# Stepwise replacements in a minibinder against a Nostoc MpsC domain protein

The target is the Na+-translocating membrane potential-generating system MpsC domain-containing protein from an unclassified Nostoc.

Target sequence: MNLDIFIQELTETIKSGTEEGILKLIYFSDNAFEEFNNLGGGNVFKKMLVLPFISFKDKDLQVTISEVKLSESDRERFLKKLADKVQLECIANLTYQDKYTNISVSAPIGKIDDIYKLVFF

Starting binder sequence: NKRRRERNKRVRALIRAIRILLKFMREPSAFEQFWIDLLKAIIRLLDDIIDEFEEGGDGDDDEDEELLEELRELKEAVKELKEELVKRVERRQ

Predicted starting complex, target first:
């Protein structure tokens, strides 16, 4: 799957606004999710990560791409938490604006085994 | 009465989960802008819940008043962390 196709799927899935669909776009570090579960957070952690995207439900959002702006040391330090297999590709910038609403969310896109995902760390 | 107890149970679980998330977010992250966006969404969620308690309450339930105060305190804690992360992002630029 190439990036343009992923961006199209991302846009359609976020516009549909289903929790299950949006969660499929997301890469979870197994360690972070397990740690949160052990503290009693369970599925609420997943619901929290979906929350910024739910604002776009049924809206004609725009998705634009920008480059990742990390120092090399910050990239190396923080990416160790992502199970060693994630390549950061770009930043997805999601926007929607009308007379009453102005929503903006930025999220990193990474590649894991040739599969694109939204990645969080 | 039953619906109020179920609501309060869900709200207590949410409060606990948000507190855990705030502790998790204290560690440095490469993409703190997404955490900022998430904290903004949490503030909106908390505002909606607070409004429901203020509009739907009968006024004299001690549990509802305790939850409402706890929600307000949590909202302030979320706002404070958001502002801290904004400063971190600005300092790195």

Every structure and every statement about binding here comes from computation, with no experimental measurement behind it.

Step 1. The binder receives A17L+E27M. Its A17, in helix 1, rests against target V44, while its loop residue E27 grazes target K81. The variant ranks far worse than the parent sequence, meaning the best design so far, and is dropped. It cannot be placed reliably on the target. Leucine may be too bulky for the space beside V44, but E27M could also contribute.

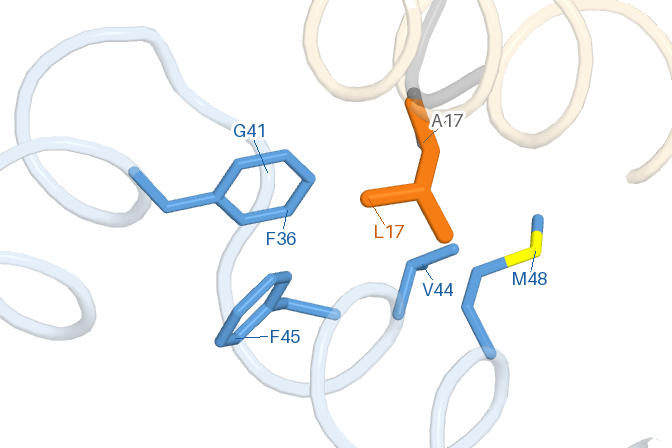
A17L laid onto the parent's pose near target F36, V44, F45 and M48, with the old side chain gray, the new one orange and target residues blue. Dashes in these pictures mark polar contacts in a single prediction; some don't hold up in repeat predictions, and the text doesn't count them.

Step 2. F31H+F34M replaces two binder phenylalanines. Loop residue F31 touches target V68, L70, L88, I91, P108 and F121, and F34 in helix 2 meets target L49, P52, F53, V105 and F120. The modelled interaction gets weaker, so the parent sequence stays. H31 retains only target P108, while M34 lies against target F53, A107, P108 and F120. Polar histidine probably suits this hydrophobic patch poorly, though the two effects are not separated.

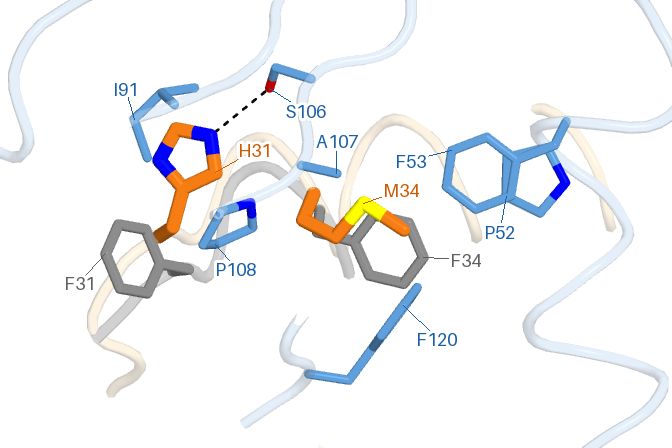
F31H+F34M among target P52, F53, I91, P108 and F120.

Step 3. L45P changes a helix 2 leucine that only brushes target L51. It ranks worse and is discarded. P45 makes no consistent target contact, and binder F31 loses target I91. Proline lacks the amide hydrogen needed for helical hydrogen bonding, so a distorted helix is a likelier cause than the loss of leucine's marginal contact.

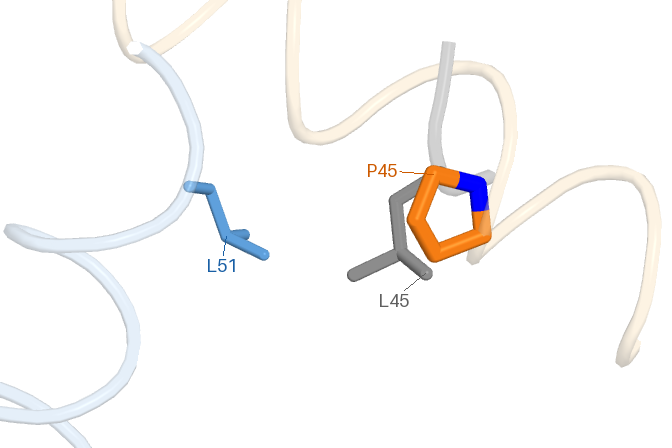
L45P beside target L51.

Step 4. L21F enlarges a helix 1 side chain that sits against target F45 and M48. The ranking is essentially unchanged, and leucine is retained. F21 touches the same residues, while binder F31 loses target F121. The site appears to accommodate a ring without benefiting from it.

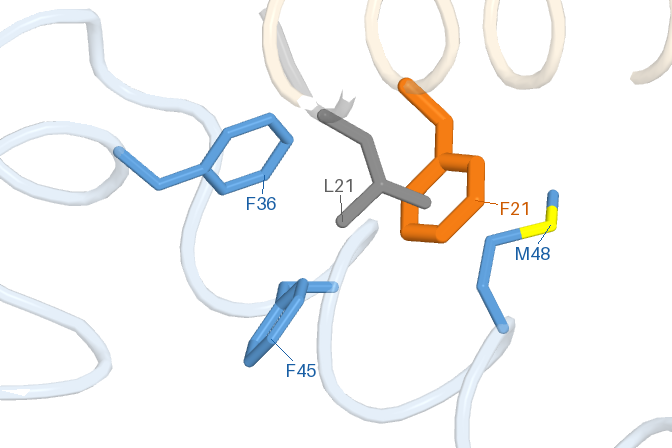
L21F with target F36, F45 and M48.

Step 5. A30F replaces a loop alanine in contact with target L70, F78 and F121. The modelled interaction gets stronger, and this variant becomes the parent sequence. F30 reaches target F78, L82, L88, P108, V119 and F120. Binder F31 exchanges target L88 and F121 for S106 and A107, and binder F24 gains target E35. The ring likely fills a hydrophobic hollow that alanine's methyl group leaves mostly empty.

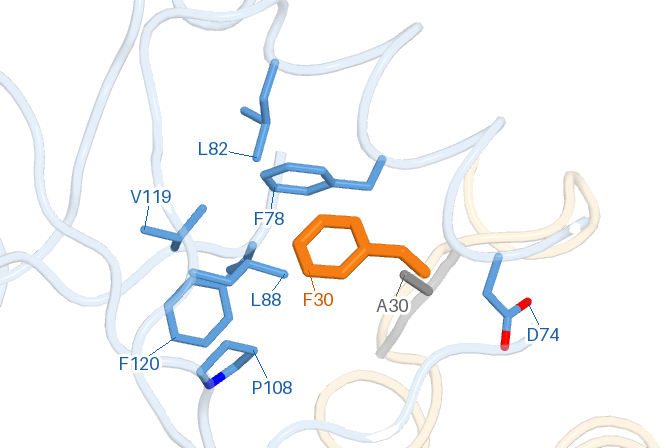
A30F among target F78, L82, L88, P108, V119 and F120.

Step 6. D37E lengthens a helix 2 aspartate that lies against target V105 and hydrogen-bonds to the backbone of target S106. The result ranks worse, and aspartate stays. E37 keeps the V105 contact but loses the hydrogen bond. Binder F24 also parts from target E35, and binder F30 from target V119 and F120. The charge is the same, so the extra methylene probably carries the carboxylate out of bonding position.

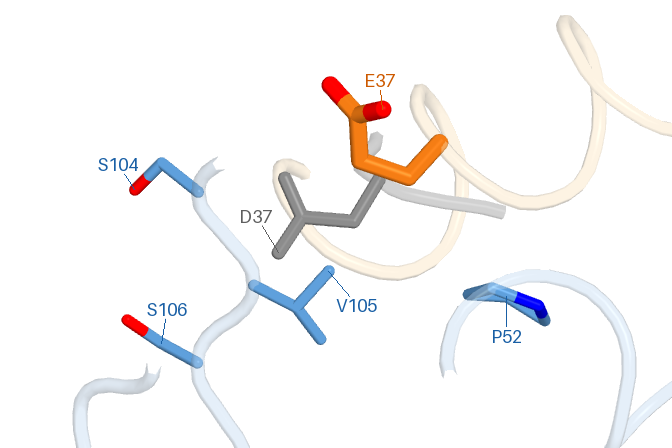
D37E next to target P52, S104, V105 and S106.

Step 7. F30L+F31M exchanges both loop rings for nonaromatic hydrophobic side chains. In the parent sequence, F30 occupies the hollow around target F78, L82 and L88, and F31 touches target I91, S106, A107 and P108. The modelled interaction gets much weaker, and the pair is rejected. L30 meets target L70, F78, L88 and F121, while M31 touches target P108 and F120. Hydrophobicity alone seems insufficient at one or both positions, where a broad, rigid ring may fit more closely.

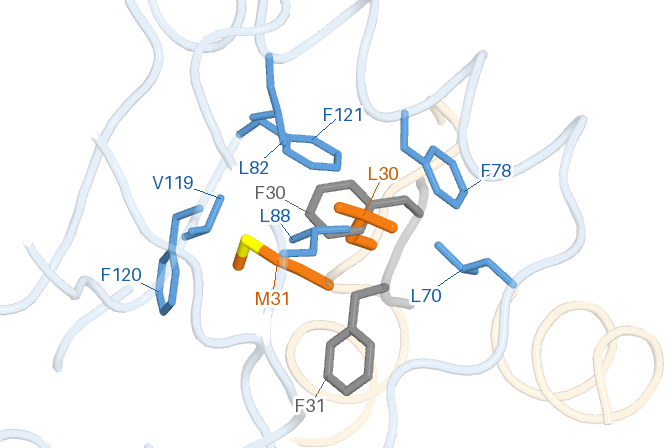
F30L+F31M with target L70, F78, L82, L88, F120 and F121.

Step 8. F24Q+F30D alters F24 in helix 1, which leans on target E35, and loop residue F30, which contacts target F78, L82, L88 and their neighbors. This variant ranks far worse and is set aside. No dependable bound arrangement emerges. Burying a charged aspartate among nonpolar side chains would be costly, although the share due to F24Q is unknown.

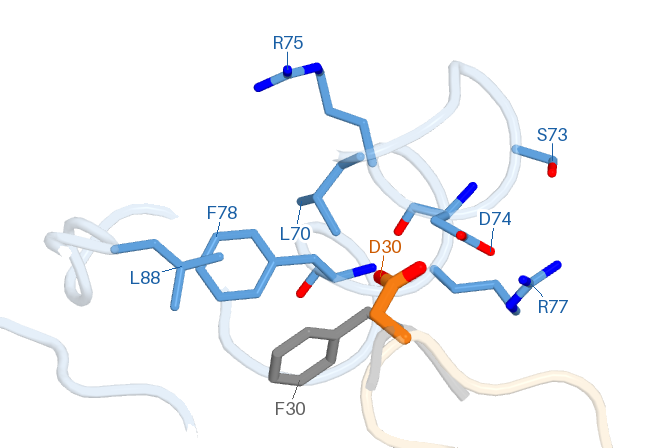
F30D laid onto the parent's pose near target L70, D74, R77, F78 and L88.

Step 9. F34L shrinks the helix 2 residue that now touches target P52, F53, V105 and F120. A weaker modelled interaction leaves the parent sequence in place. L34 contacts target P52, A107 and F120, giving up F53 and V105. Binder F30 loses target V119 and F120, and binder F31 loses target I91. Leucine plausibly sacrifices some of the ring's packing without offering a polar interaction in return.

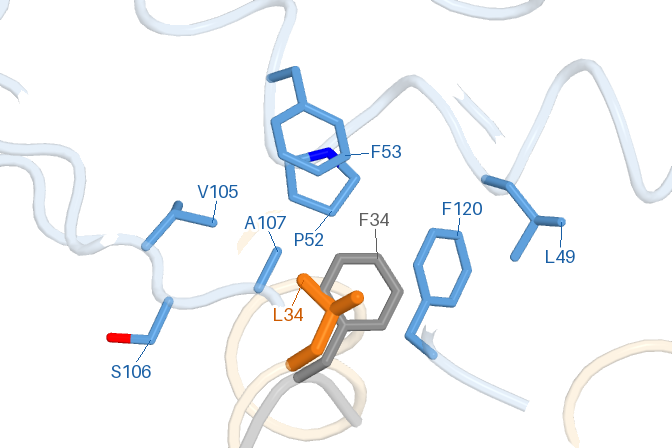
F34L among target P52, F53, V105, A107 and F120.

Step 10. L14E+F34T combines a replacement in helix 1, where L14 skims target M48, with another at F34, still against target P52, F53, V105 and F120. The pair ranks better, and both replacements are carried forward. E14 settles against target M48, while T34 hydrogen-bonds to the backbone of target S106 and touches A107 and F120. Binder L21 and L38 gain target F121, and binder W35 trades target L49 for a hydrogen bond to the backbone of target F120. Threonine's hydroxyl and the surrounding repacking may repay the loss of the ring, but neither replacement is tested alone.

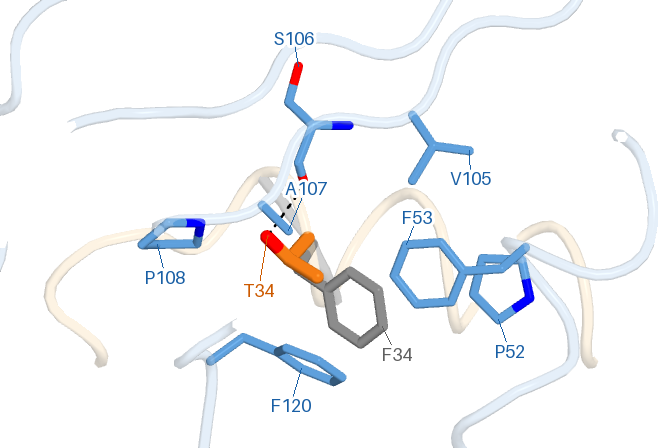
F34T with target P52, F53, S106, A107 and F120.

Step 11. F30H changes the loop ring now surrounded by target L70, F78, L82, L88 and P108. The modelled interaction gets far weaker, so phenylalanine remains. H30 makes only glancing contact with target K81 and F121, and binder W35 loses its hydrogen bond to target F120. This single replacement suggests that aromaticity is not enough, and that the hollow favors a large nonpolar ring over a smaller polar one.

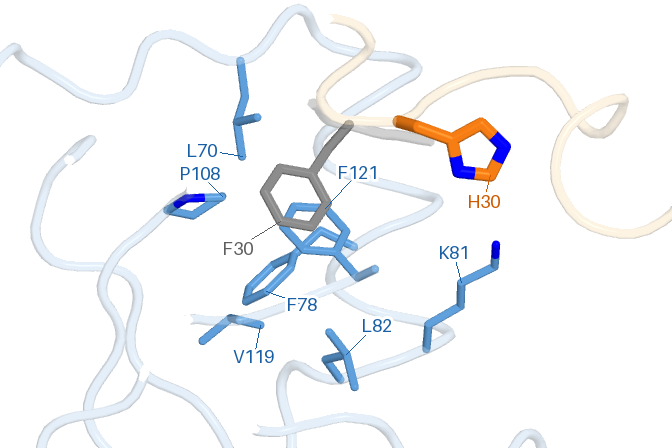
F30H near target L70, F78, K81, L82, P108 and F121.

Step 12. F31I puts a branched side chain at the adjacent loop position, where phenylalanine touches target I91, S106 and P108. It ranks far worse and is not kept. I31 contacts target P108 and F121 but no longer reaches I91 or S106. Farther away, binder E14 and L45 lose target M48. Isoleucine is also hydrophobic, so phenylalanine's reach and flat shape probably matter here.

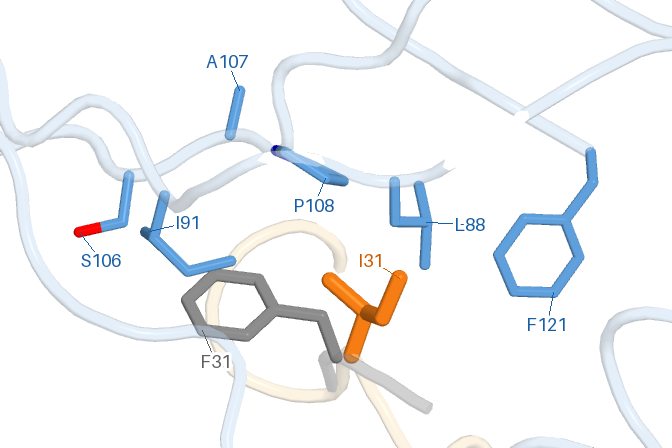
F31I among target L88, I91, S106, P108 and F121.

Step 13. S29T+W35R replaces a loop serine that grazes target F78 and a helix 2 tryptophan that lies on target F121 and hydrogen-bonds to the backbone of target F120. The modelled interaction gets stronger, and both enter the parent sequence. T29 and R35 only brush target F78 and F120, respectively. Binder R92 in helix 3 gains target F78, while binder L38 loses target F121. These contacts do not readily explain the gain, and neither replacement can be credited separately.

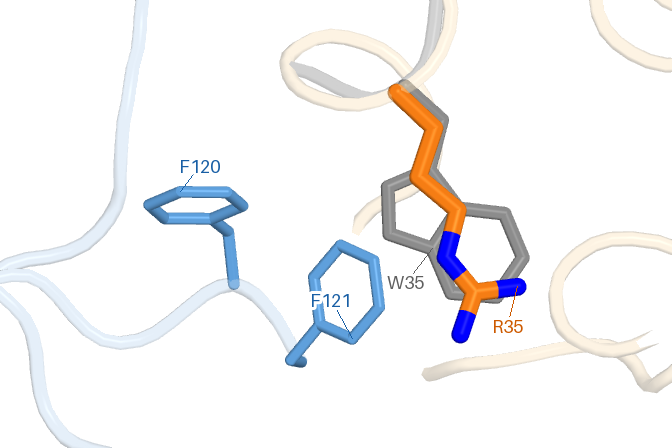
W35R beside target F120 and F121.

Step 14. P28N+L38H changes a loop proline resting on target F78 and a helix 2 leucine resting on target P52. The variant ranks worse, and the parent sequence stands. N28 hydrogen-bonds to target K81 and touches L82. H38 hydrogen-bonds to the backbone of target L49 and contacts P52, F120 and F121. However, binder F30 loses target L70, L88 and P108. The new hydrogen bonds may not make up for dislodging that ring, perhaps because proline no longer stiffens the loop.

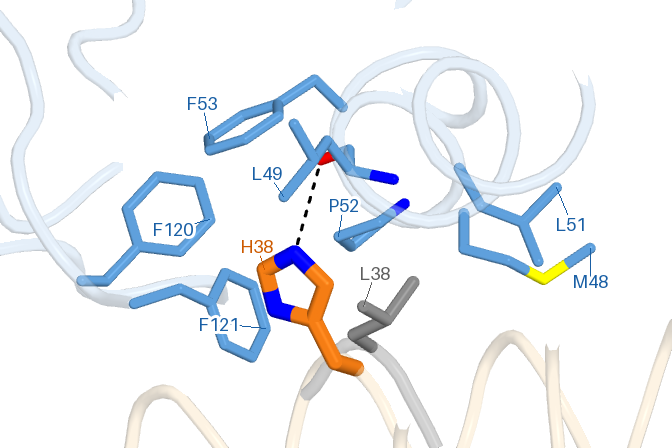
L38H with target L49, P52, F120 and F121.

Step 15. T29Y+T34N replaces loop residue T29, in light contact with target F78, and helix 2 residue T34, which bonds to the target S106 backbone and touches A107 and F120. The modelled interaction gets much weaker, and both threonines stay. The binder shifts on the target: Y29 meets target A32 and hydrogen-bonds to E35, while N34 bonds to the backbone of target V119 instead of S106. Binder L21 and F24 lose target F121. Either replacement could be drawing the binder into a less favorable position.

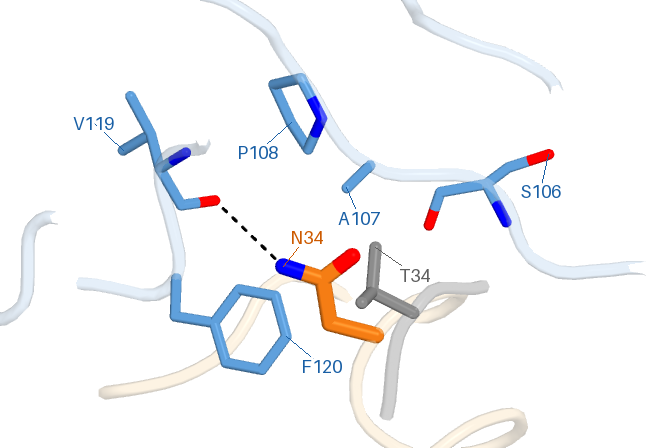
T34N near target S106, A107, V119 and F120.

Step 16. R16M+F31L alters R16 in helix 1, which lies against target G40, and loop residue F31, which contacts target I91, S106 and P108. The pair ranks far worse and is dropped. M16 preserves the G40 contact, whereas L31 touches target F78 and P108 and misses I91 and S106. Binder P28 and R92 lose target F78, although binder E27 gains a salt bridge to target K81. The resemblance to F31I makes F31L the likelier cause.

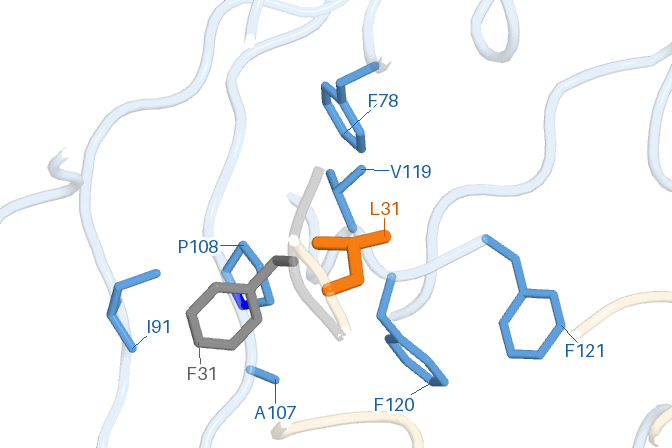
F31L among target F78, I91, A107 and P108.

The best design is the one from step 13. It carries L14E+S29T+A30F+F34T+W35R and ranks far better than the starting binder, with a confidently predicted interface.

Final binder sequence: NKRRRERNKRVRAEIRAIRILLKFMREPTFFEQTRIDLLKAIIRLLDDIIDEFEEGGDGDDDEDEELLEELRELKEAVKELKEELVKRVERRQ

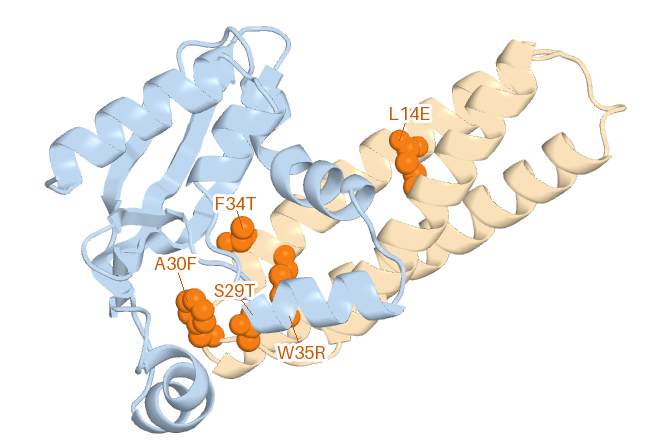
The whole final complex, with the target pale blue, the binder pale orange and the side chains that differ from the start as orange spheres.

Against this target, the predictions most clearly favor phenylalanine at binder loop positions 30 and 31. F30 fills the hollow formed by target L70, F78, L82, L88 and P108, and F31 reaches target I91, S106 and P108. In helix 2, they favor short polar side chains that hydrogen-bond to the target S106 backbone: aspartate at 37 and, on evidence from paired replacements, threonine at 34.

Nonpolar helix faces complete the modelled interface. Binder A17, I18, I20, L21, F24 and M25 cover target F36, L39, V44, F45, M48 and F121, while binder L38, A41 and L45 meet target M48, L51 and P52. Position 21 accepts leucine or phenylalanine, and position 35 does not require tryptophan.

The predictions disfavor polar or nonaromatic side chains at binder positions 30 and 31, leucine at 34, the longer glutamate at 37 and proline at 45, with less certain evidence against added bulk at 17. They also give little reason to pursue new hydrogen bonds or salt bridges that come at the expense of the loop's hydrophobic packing.